Interviewer: How does a binder grip a patch of alanines, prolines and other nonpolar residues with charges around its rim? That is the problem posed by this tetracyclin repressor-like C-terminal domain-containing protein from Actinomycetes.

The target sequence is: MSRRERRRLETYDEIVEVSRTLLRHGDTLSLRAVATQMGMTPPALYRYIDSVDELHVLVARDICNDVVAAMDKARDHYPCDDPAARLAASATMLRCWALANRIEFQMAFANPTLAAASCPIRRKELGLLDEGGDDSPNPFAAHFAGLFIELHSQGLIAVPAPADLDPGLHALIQESASKRGDPFVAALGIEGLGTLWLFKLAWARLYGVLMVEVFGQVEAELIGSDSVFNTLMRETFASVGLADSWDRLIGVSRDTALRAGAELAAGH

The starting minibinder, 76 residues long, is: SKEKKLKQALLEAIVYVYYYFEGESPETIERILKEIKDALRRKLRKGDATLQELYDLVDREVRRAYRRVRRRRRRR

Folding the sequences together gives this model.
């Protein structure tokens, strides 16, 4: 990597760091505010960032990378032959991170320009990030999809038969096969359709509870007691055939939350 | 067994590659998967690796492949 390339990357890192500091302080995130904080003129900043939308993308990506790193660490506390525990740990860490970093979580996962998706993995599908051929990696989706592959391949979940699945999923898969195919089908064959469906429903449940808690649309007492989150996690595990594991998995969740609380408090 | 761990690591690799390279051609995706499969086989030939070590190798190979593809796109 050349000296010029290193300096340019360091400037992007500073732009992101300054932007996240502004966000955490409740300040307006604008190109002018970032330039001022960095001691740059607005024209100098425009050499790096063409618009506030581009700034939002860079910041959201960095936030998402931090979330994924935290989830990876929580997941890897549990052994590879226990993907249910790994999934419980990942979901719990995501929640702990979101509640500890509400403003940044909203920026990455509930950005108004992505209102229909509210998730980095959907921004390209809605055309909000697409500048023709610049496909950012999706480590967030890969993290959870990998766990569902682990659950399926270890025979730990009750996979619906393809004939019992919603017609909308079949239509989606047919379109995907005409391009490059679906990751779950590529990995698991036709039996992967059921697991893909369970993956989509589990995400809808997890995302839903996180958003109502982050936006304060659930009573603070129920957030503090983990009541809504634990109930939806229990139902999600039951929906994939893991109801009998819940006494153990709630223990995994509680242990993960305790470790996360200590780690996140030390960072802020 | 080595065969079971390899299969599990390959399933994980397929899913990660598809999500990391969503906009790439089928030929590029297949080439990257072949590279990862070969790397996993080499690791297992050198000794008994844990499943976690194979997952870590998948992660490293996916990141390496992504940096190579991104460099090519910038030159476009």
């Amino acid at each position: 990597m050349s000296r010029r390339e290193r300096r340019r990357l360091e400037t992007y890192d500073e732009i992101v760091e300054v932007s996240r500091t502004l966000l955490r302080h409740g300040d307006t995130l604008s190109l002018r505010a970032v330039a001022t904080q960095m001691g740059m003129t607005p024209p100098a900043l425009y050499r790096y960032i063409d618009s506030v939308d581009e700034l939002h993308v860079l910041v959201a990506r960095d936030i998402c990378n931090d979330v994924v790193a935290a989830m990876d660490k929580a997941r890897d506390h549990y052994p590879c032959d226990d993907p249910a525990a790994r999934l419980a740990a990942s979901a719990t860490m995501l929640r702990c991170w979101a509640l500890a970093n509400r403003i940044e979580f909203q920026m990455a996962f509930a950005n108004p320009t992505l209102a229909a998706a509210s998730c980095p993995i959907r921004r390209k599908e809605l055309g909000l990030l697409d500048e023709g051929g610049d496909d950012s990696p999706n480590p967030f989706a890969a993290h959870f999809a990998g766990l569902f592959i682990e659950l399926h391949s270890q025979g730990l979940i009750a996979v619906p038969a393809p004939a019992d699945l919603d017609p909308g999923l079949h239509a989606l898969i047919q379109e995907s096969a005409s391009k490059r195919g679906d990751p779950f089908v590529a990995a698991l064959g036709i039996e992967g359709l059921g697991t893909l469906w369970l993956f989509k429903l589990a995400w809808a449940r997890l995302y839903g509870v996180l958003m109502v808690e982050v936006f304060g649309q659930v009573e603070a007492e129920l957030i503090g007691s983990d009541s809504v989150f634990n109930t939806l996690m229990r139902e999600t595990f039951a929906s994939v055939g893991l109801a009998d594991s819940w006494d153990r998995l709630i223990g995994v969740s509680r242990d993960t939350a305790l470790r996360a609380g200590a780690e996140l408090a030390a960072g802020h | 067994s080595k065969e079971k761990k390899l299969k599990q690591a390959l399933l994980e690799a397929i899913v990660y590659v598809y999500y990391y390279f969503e906009g790439e051609s089928p030929e590029t995706i297949e080439r990257i998967l072949k590279e990862i499969k070969d790397a996993l086989r080499r690791k297992l030939r050198k000794g008994d690796a844990t499943l976690q070590e194979l997952y870590d190798l998948v992660d490293r190979e996916v990141r390496r492949a992504y940096r190579r593809v991104r460099r090519r796109r910038r030159r476009r």

Designer: Nonpolar surfaces call for matching shapes, and charges for compatible neighbours. The binder presents its first and third helices. All the structures and effects here are model predictions, untested by experiment.

Interviewer: Take V15L, in the binder's first helix.

Designer: V15 rests against the target's A145 and I149. With leucine, predicted binding is far weaker, and the complex has no reliable placement. The space probably cannot take a longer side chain.

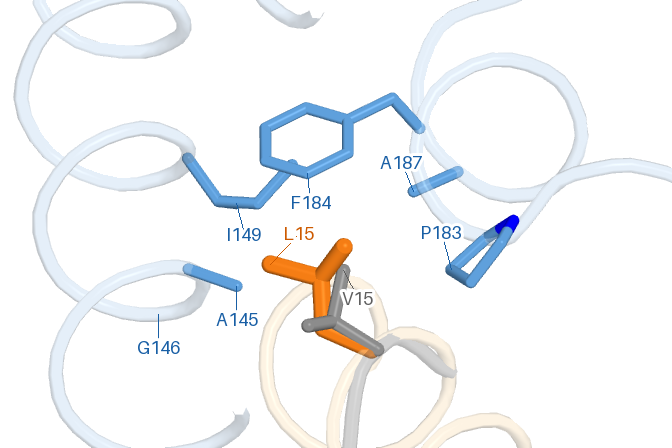
V15L laid onto the earlier pose near target A145 and I149, with the old side chain gray, the new one orange and target residues blue. Each close-up shows one of several predicted models, with close polar atoms joined by dashes; the text goes by what most predictions agree on, which may be fewer bonds.

Interviewer: What about I14M next door?

Designer: I14 covers target A186 and A187. Methionine is expected to hurt badly, leaving the binding arrangement uncertain. A flexible chain may fit those alanines less well than a compact, branched one.

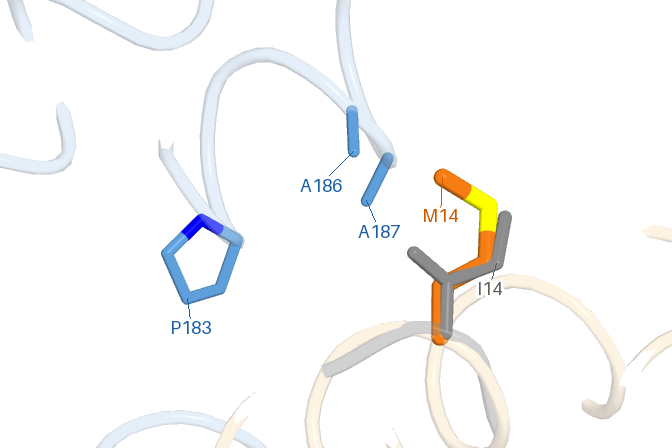
I14M laid onto the earlier pose near target A186 and A187.

Interviewer: And Q8R, earlier in that helix?

Designer: Q8 only grazes target S153 and Q154. The mutation is predicted to be neutral, although arginine forms a salt bridge with target E150 and a hydrogen bond to target C80's backbone. Those gains may merely repay the cost of shedding water.

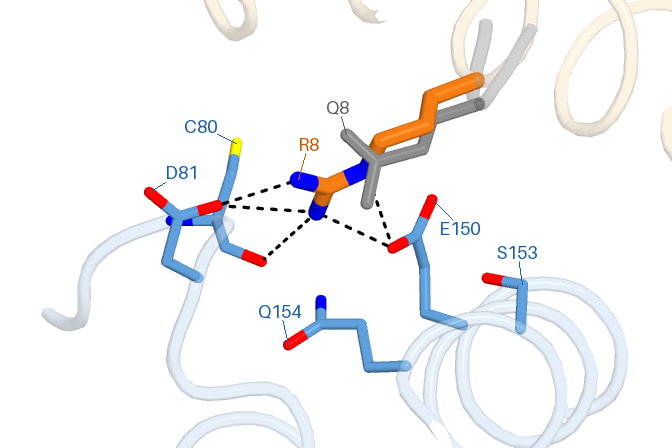
Q8R with target C80, E150, S153 and Q154.

Interviewer: How does Y18V fare?

Designer: Y18 lies against target P183 and A186. Predicted affinity falls sharply, and no dependable pose emerges. Valine is probably too short to cover what the ring does.

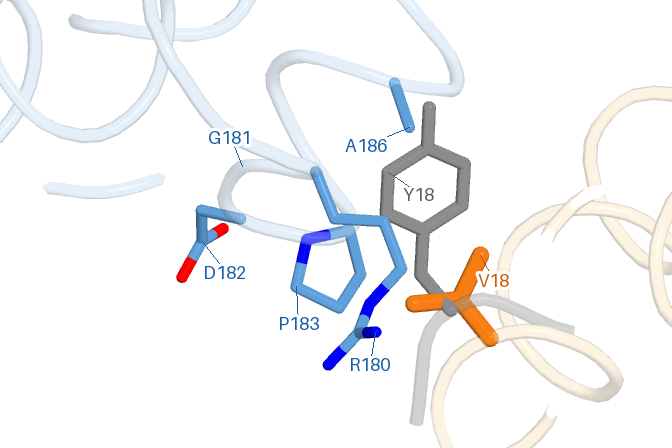
Y18V near target P183 and A186.

Interviewer: What happens with Y66G, in the third helix?

Designer: Y66 leans on target P137. Predicted binding is about the same. Glycine hardly reaches the proline, which suggests that this contact is dispensable.

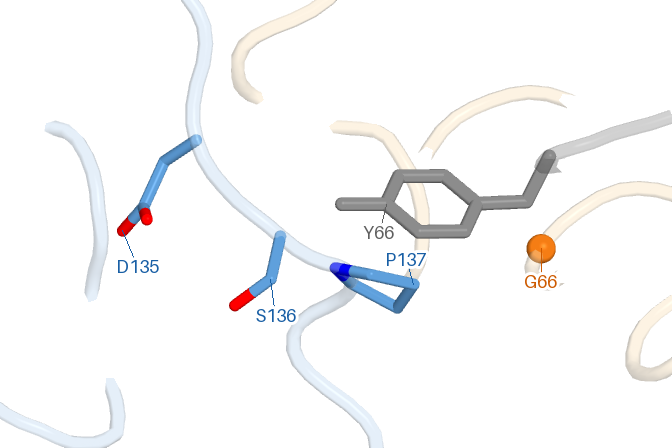
Y66G beside target P137.

Interviewer: And D59Y in the same helix?

Designer: D59 has no consistent partner on the target. Predicted affinity rises, so Y59 enters the working design. Its ring lies against target R75, and binder L11 gains contact with target I149. Aromatic rings pair well with arginine, which plausibly explains the gain.

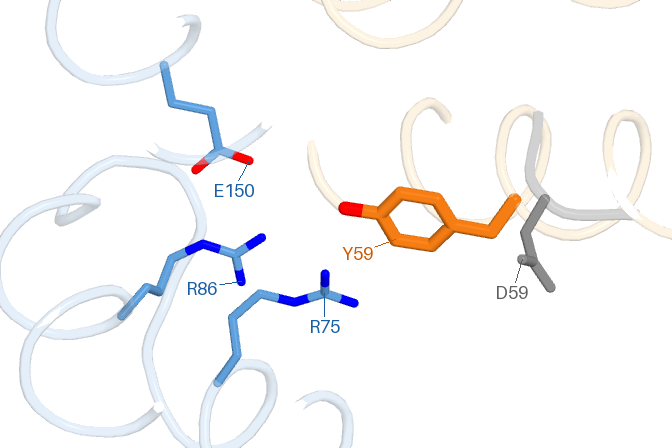
D59Y with target R75, R86 and E150.

Interviewer: Back in the first helix, what does Y16L do?

Designer: Y16 hydrogen-bonds to target R75 and touches target A142. Predicted binding is much weaker than for the working design. Leucine keeps the alanine contact but cannot make the hydrogen bond.

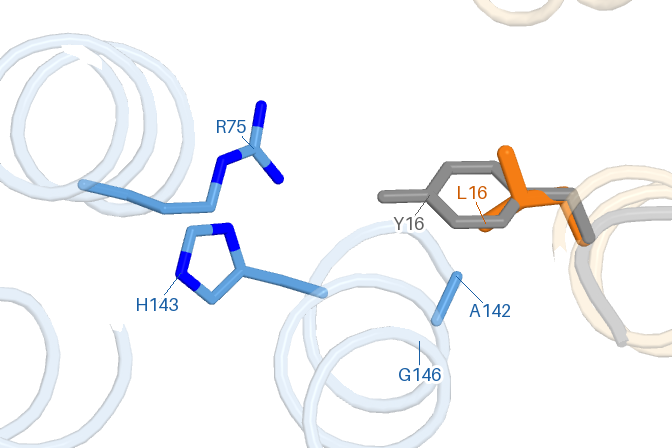
Y16L with target R75 and A142.

Interviewer: And Y16I?

Designer: It replaces the same link to target R75 and A142, and is predicted to be strongly deleterious. Isoleucine only brushes target A142 and G146. The hydrogen bond also disappears in the neutral Y66G step, so the ring's bulk probably matters alongside its hydroxyl.

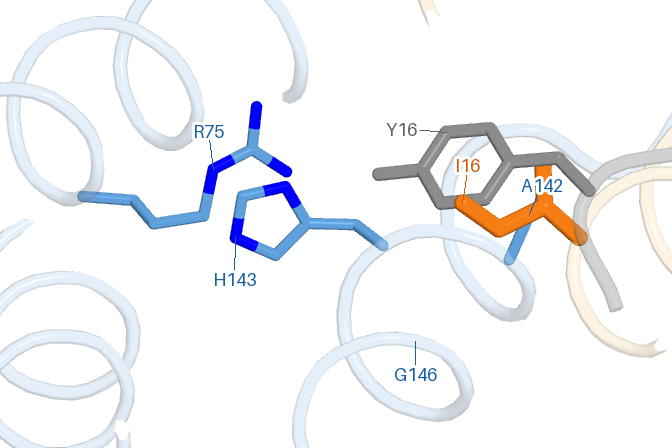
Y16I with target R75, A142 and G146.

Interviewer: What about Y19L, a helical turn along?

Designer: Y19 touches target N138, A141, A142, A145 and P183, with a backbone-to-backbone hydrogen bond to N138. Leucine is expected to hurt considerably. It loses N138 and A145, suggesting that the larger ring both fills this site and positions the backbone.

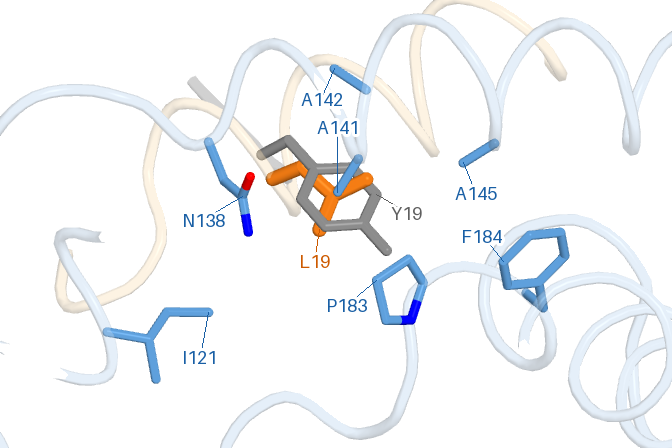
Y19L among target N138, A141, A142, A145 and P183.

Interviewer: In the binder's second helix, what comes of I29W?

Designer: I29 scarcely meets target R180. Predicted affinity holds roughly level. Tryptophan does settle against the arginine, but that contact apparently adds little.

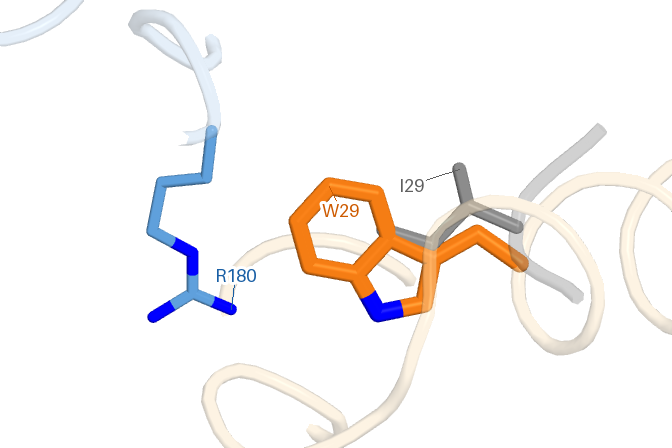
I29W beside target R180.

Interviewer: How about L11A, in the first helix?

Designer: L11 spans target I149 and A187. With alanine, predicted affinity drops steeply and the binder's position becomes uncertain. A methyl group likely cannot bridge these nonpolar residues.

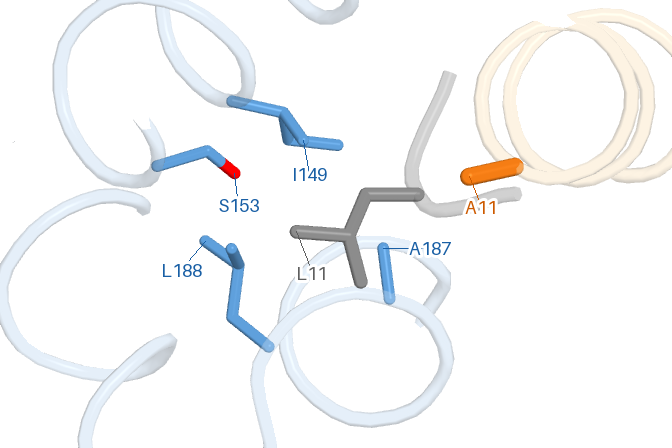
L11A near target I149 and A187.

Interviewer: And its neighbour, with E12H?

Designer: E12 touches target G146 and E150, putting negative charges close together. Histidine is predicted to be neutral. It keeps those contacts and hydrogen-bonds to E150, so relieving the repulsion seems insufficient by itself.

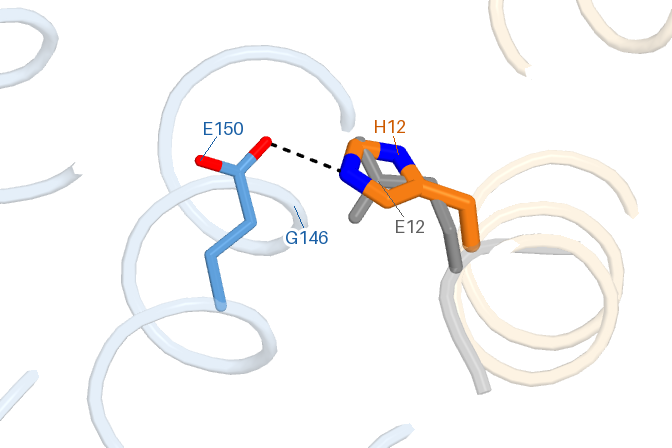
E12H with target G146 and E150.

Interviewer: What does Y55Q do in the third helix?

Designer: Y55 sits against target C80 and E150. Predicted binding becomes far weaker. Glutamine only skims those residues and target R86, probably because it lacks the ring's broad face.

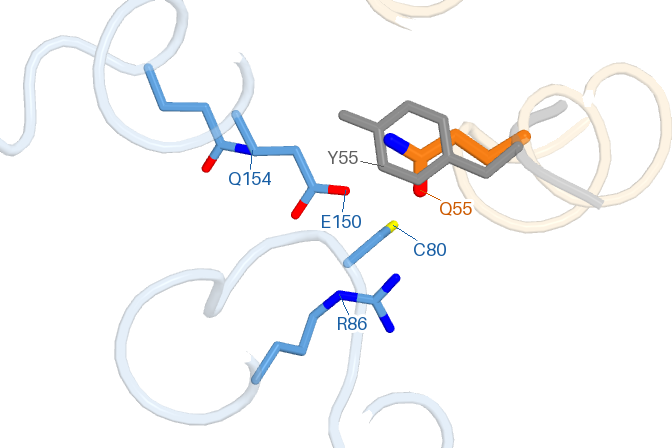
Y55Q with target C80, R86 and E150.

Interviewer: How does I29L turn out?

Designer: The working design still has isoleucine there, just grazing target R180. This mutation is predicted to be highly deleterious. Leucine contacts R180, while binder E12 loses touch with target G146 and E150. Since tryptophan meets the same arginine harmlessly, the contacts offer no clear explanation.

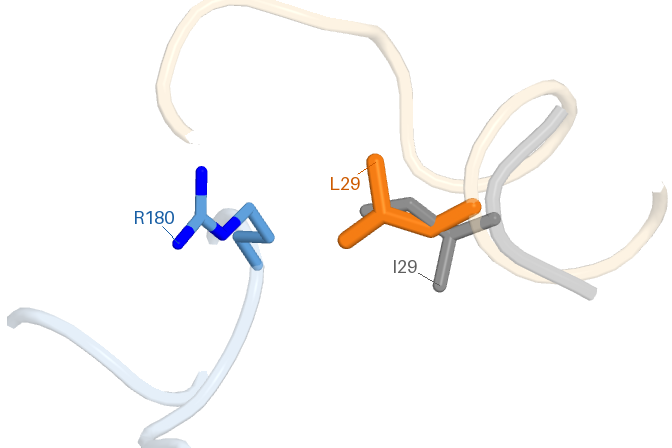
I29L beside target R180.

Interviewer: What about E12Q?

Designer: It replaces the glutamate lying against target G146 and the like-charged E150. Glutamine is expected to help, and joins Y59 in the working design. Q12 hydrogen-bonds to target G146's backbone, while binder Q8 and Y55 gain hydrogen bonds to target S153 and E150, respectively. Histidine also removes the charge, so the benefit probably depends on this particular bonding pattern.

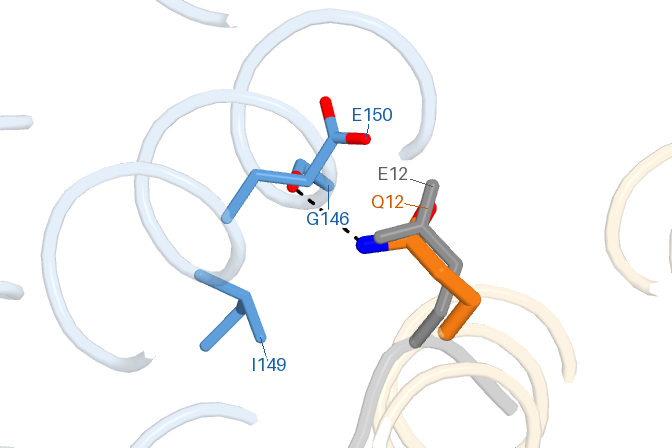
E12Q with target G146, I149 and E150.

Interviewer: And I14Y?

Designer: I14 still covers target A186 and A187. With tyrosine, predicted affinity falls. The ring keeps only A187, and binder E22 loses its backbone hydrogen bond to target R180, although binder L11 gains target L188. As with methionine, a longer side chain seems to fit poorly.

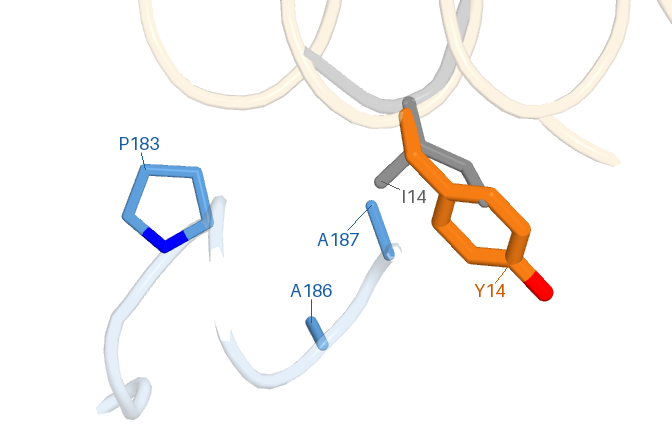
I14Y with target P183, A186 and A187.

Interviewer: Which design comes out best overall?

Designer: The one carrying D59Y and E12Q. Its predicted binding is far stronger than the start's, and its interface is modelled with confidence.

Its sequence is: SKEKKLKQALLQAIVYVYYYFEGESPETIERILKEIKDALRRKLRKGDATLQELYDLVYREVRRAYRRVRRRRRRR

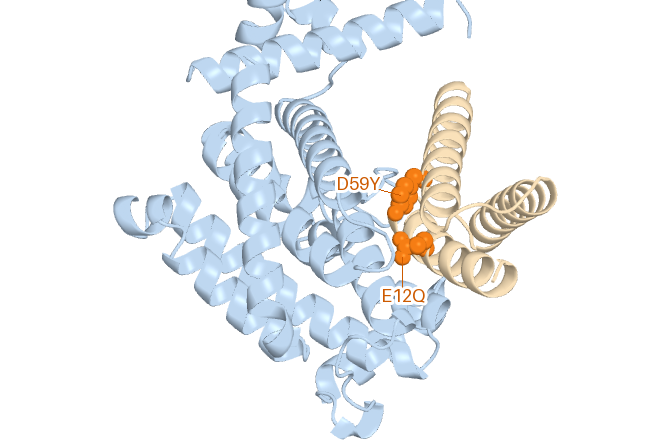
The final complex, with the target pale blue, the binder pale orange and the side chains at positions 12 and 59 as orange spheres.

Interviewer: So what does this target want from a binder?

Designer: The predictions favor closely fitted nonpolar side chains on the binder's first helix: L11, I14 and V15, against target A145, I149, A186 and A187. They also favor tyrosines at binder positions 16, 18 and 19, covering the target's surface around A142 and P183.

On the third helix, they favor binder Y55 against target C80 and E150, and binder Y59 against target R75. At binder position 12, near the acidic target E150, they prefer an uncharged amide that can bond to the target's backbone.

They argue against shrinking binder L11 or those tyrosines, lengthening binder I14 or V15, or putting leucine at binder position 29. Binder Y66 appears optional, and the extra contacts from Q8R and I29W bring no predicted gain.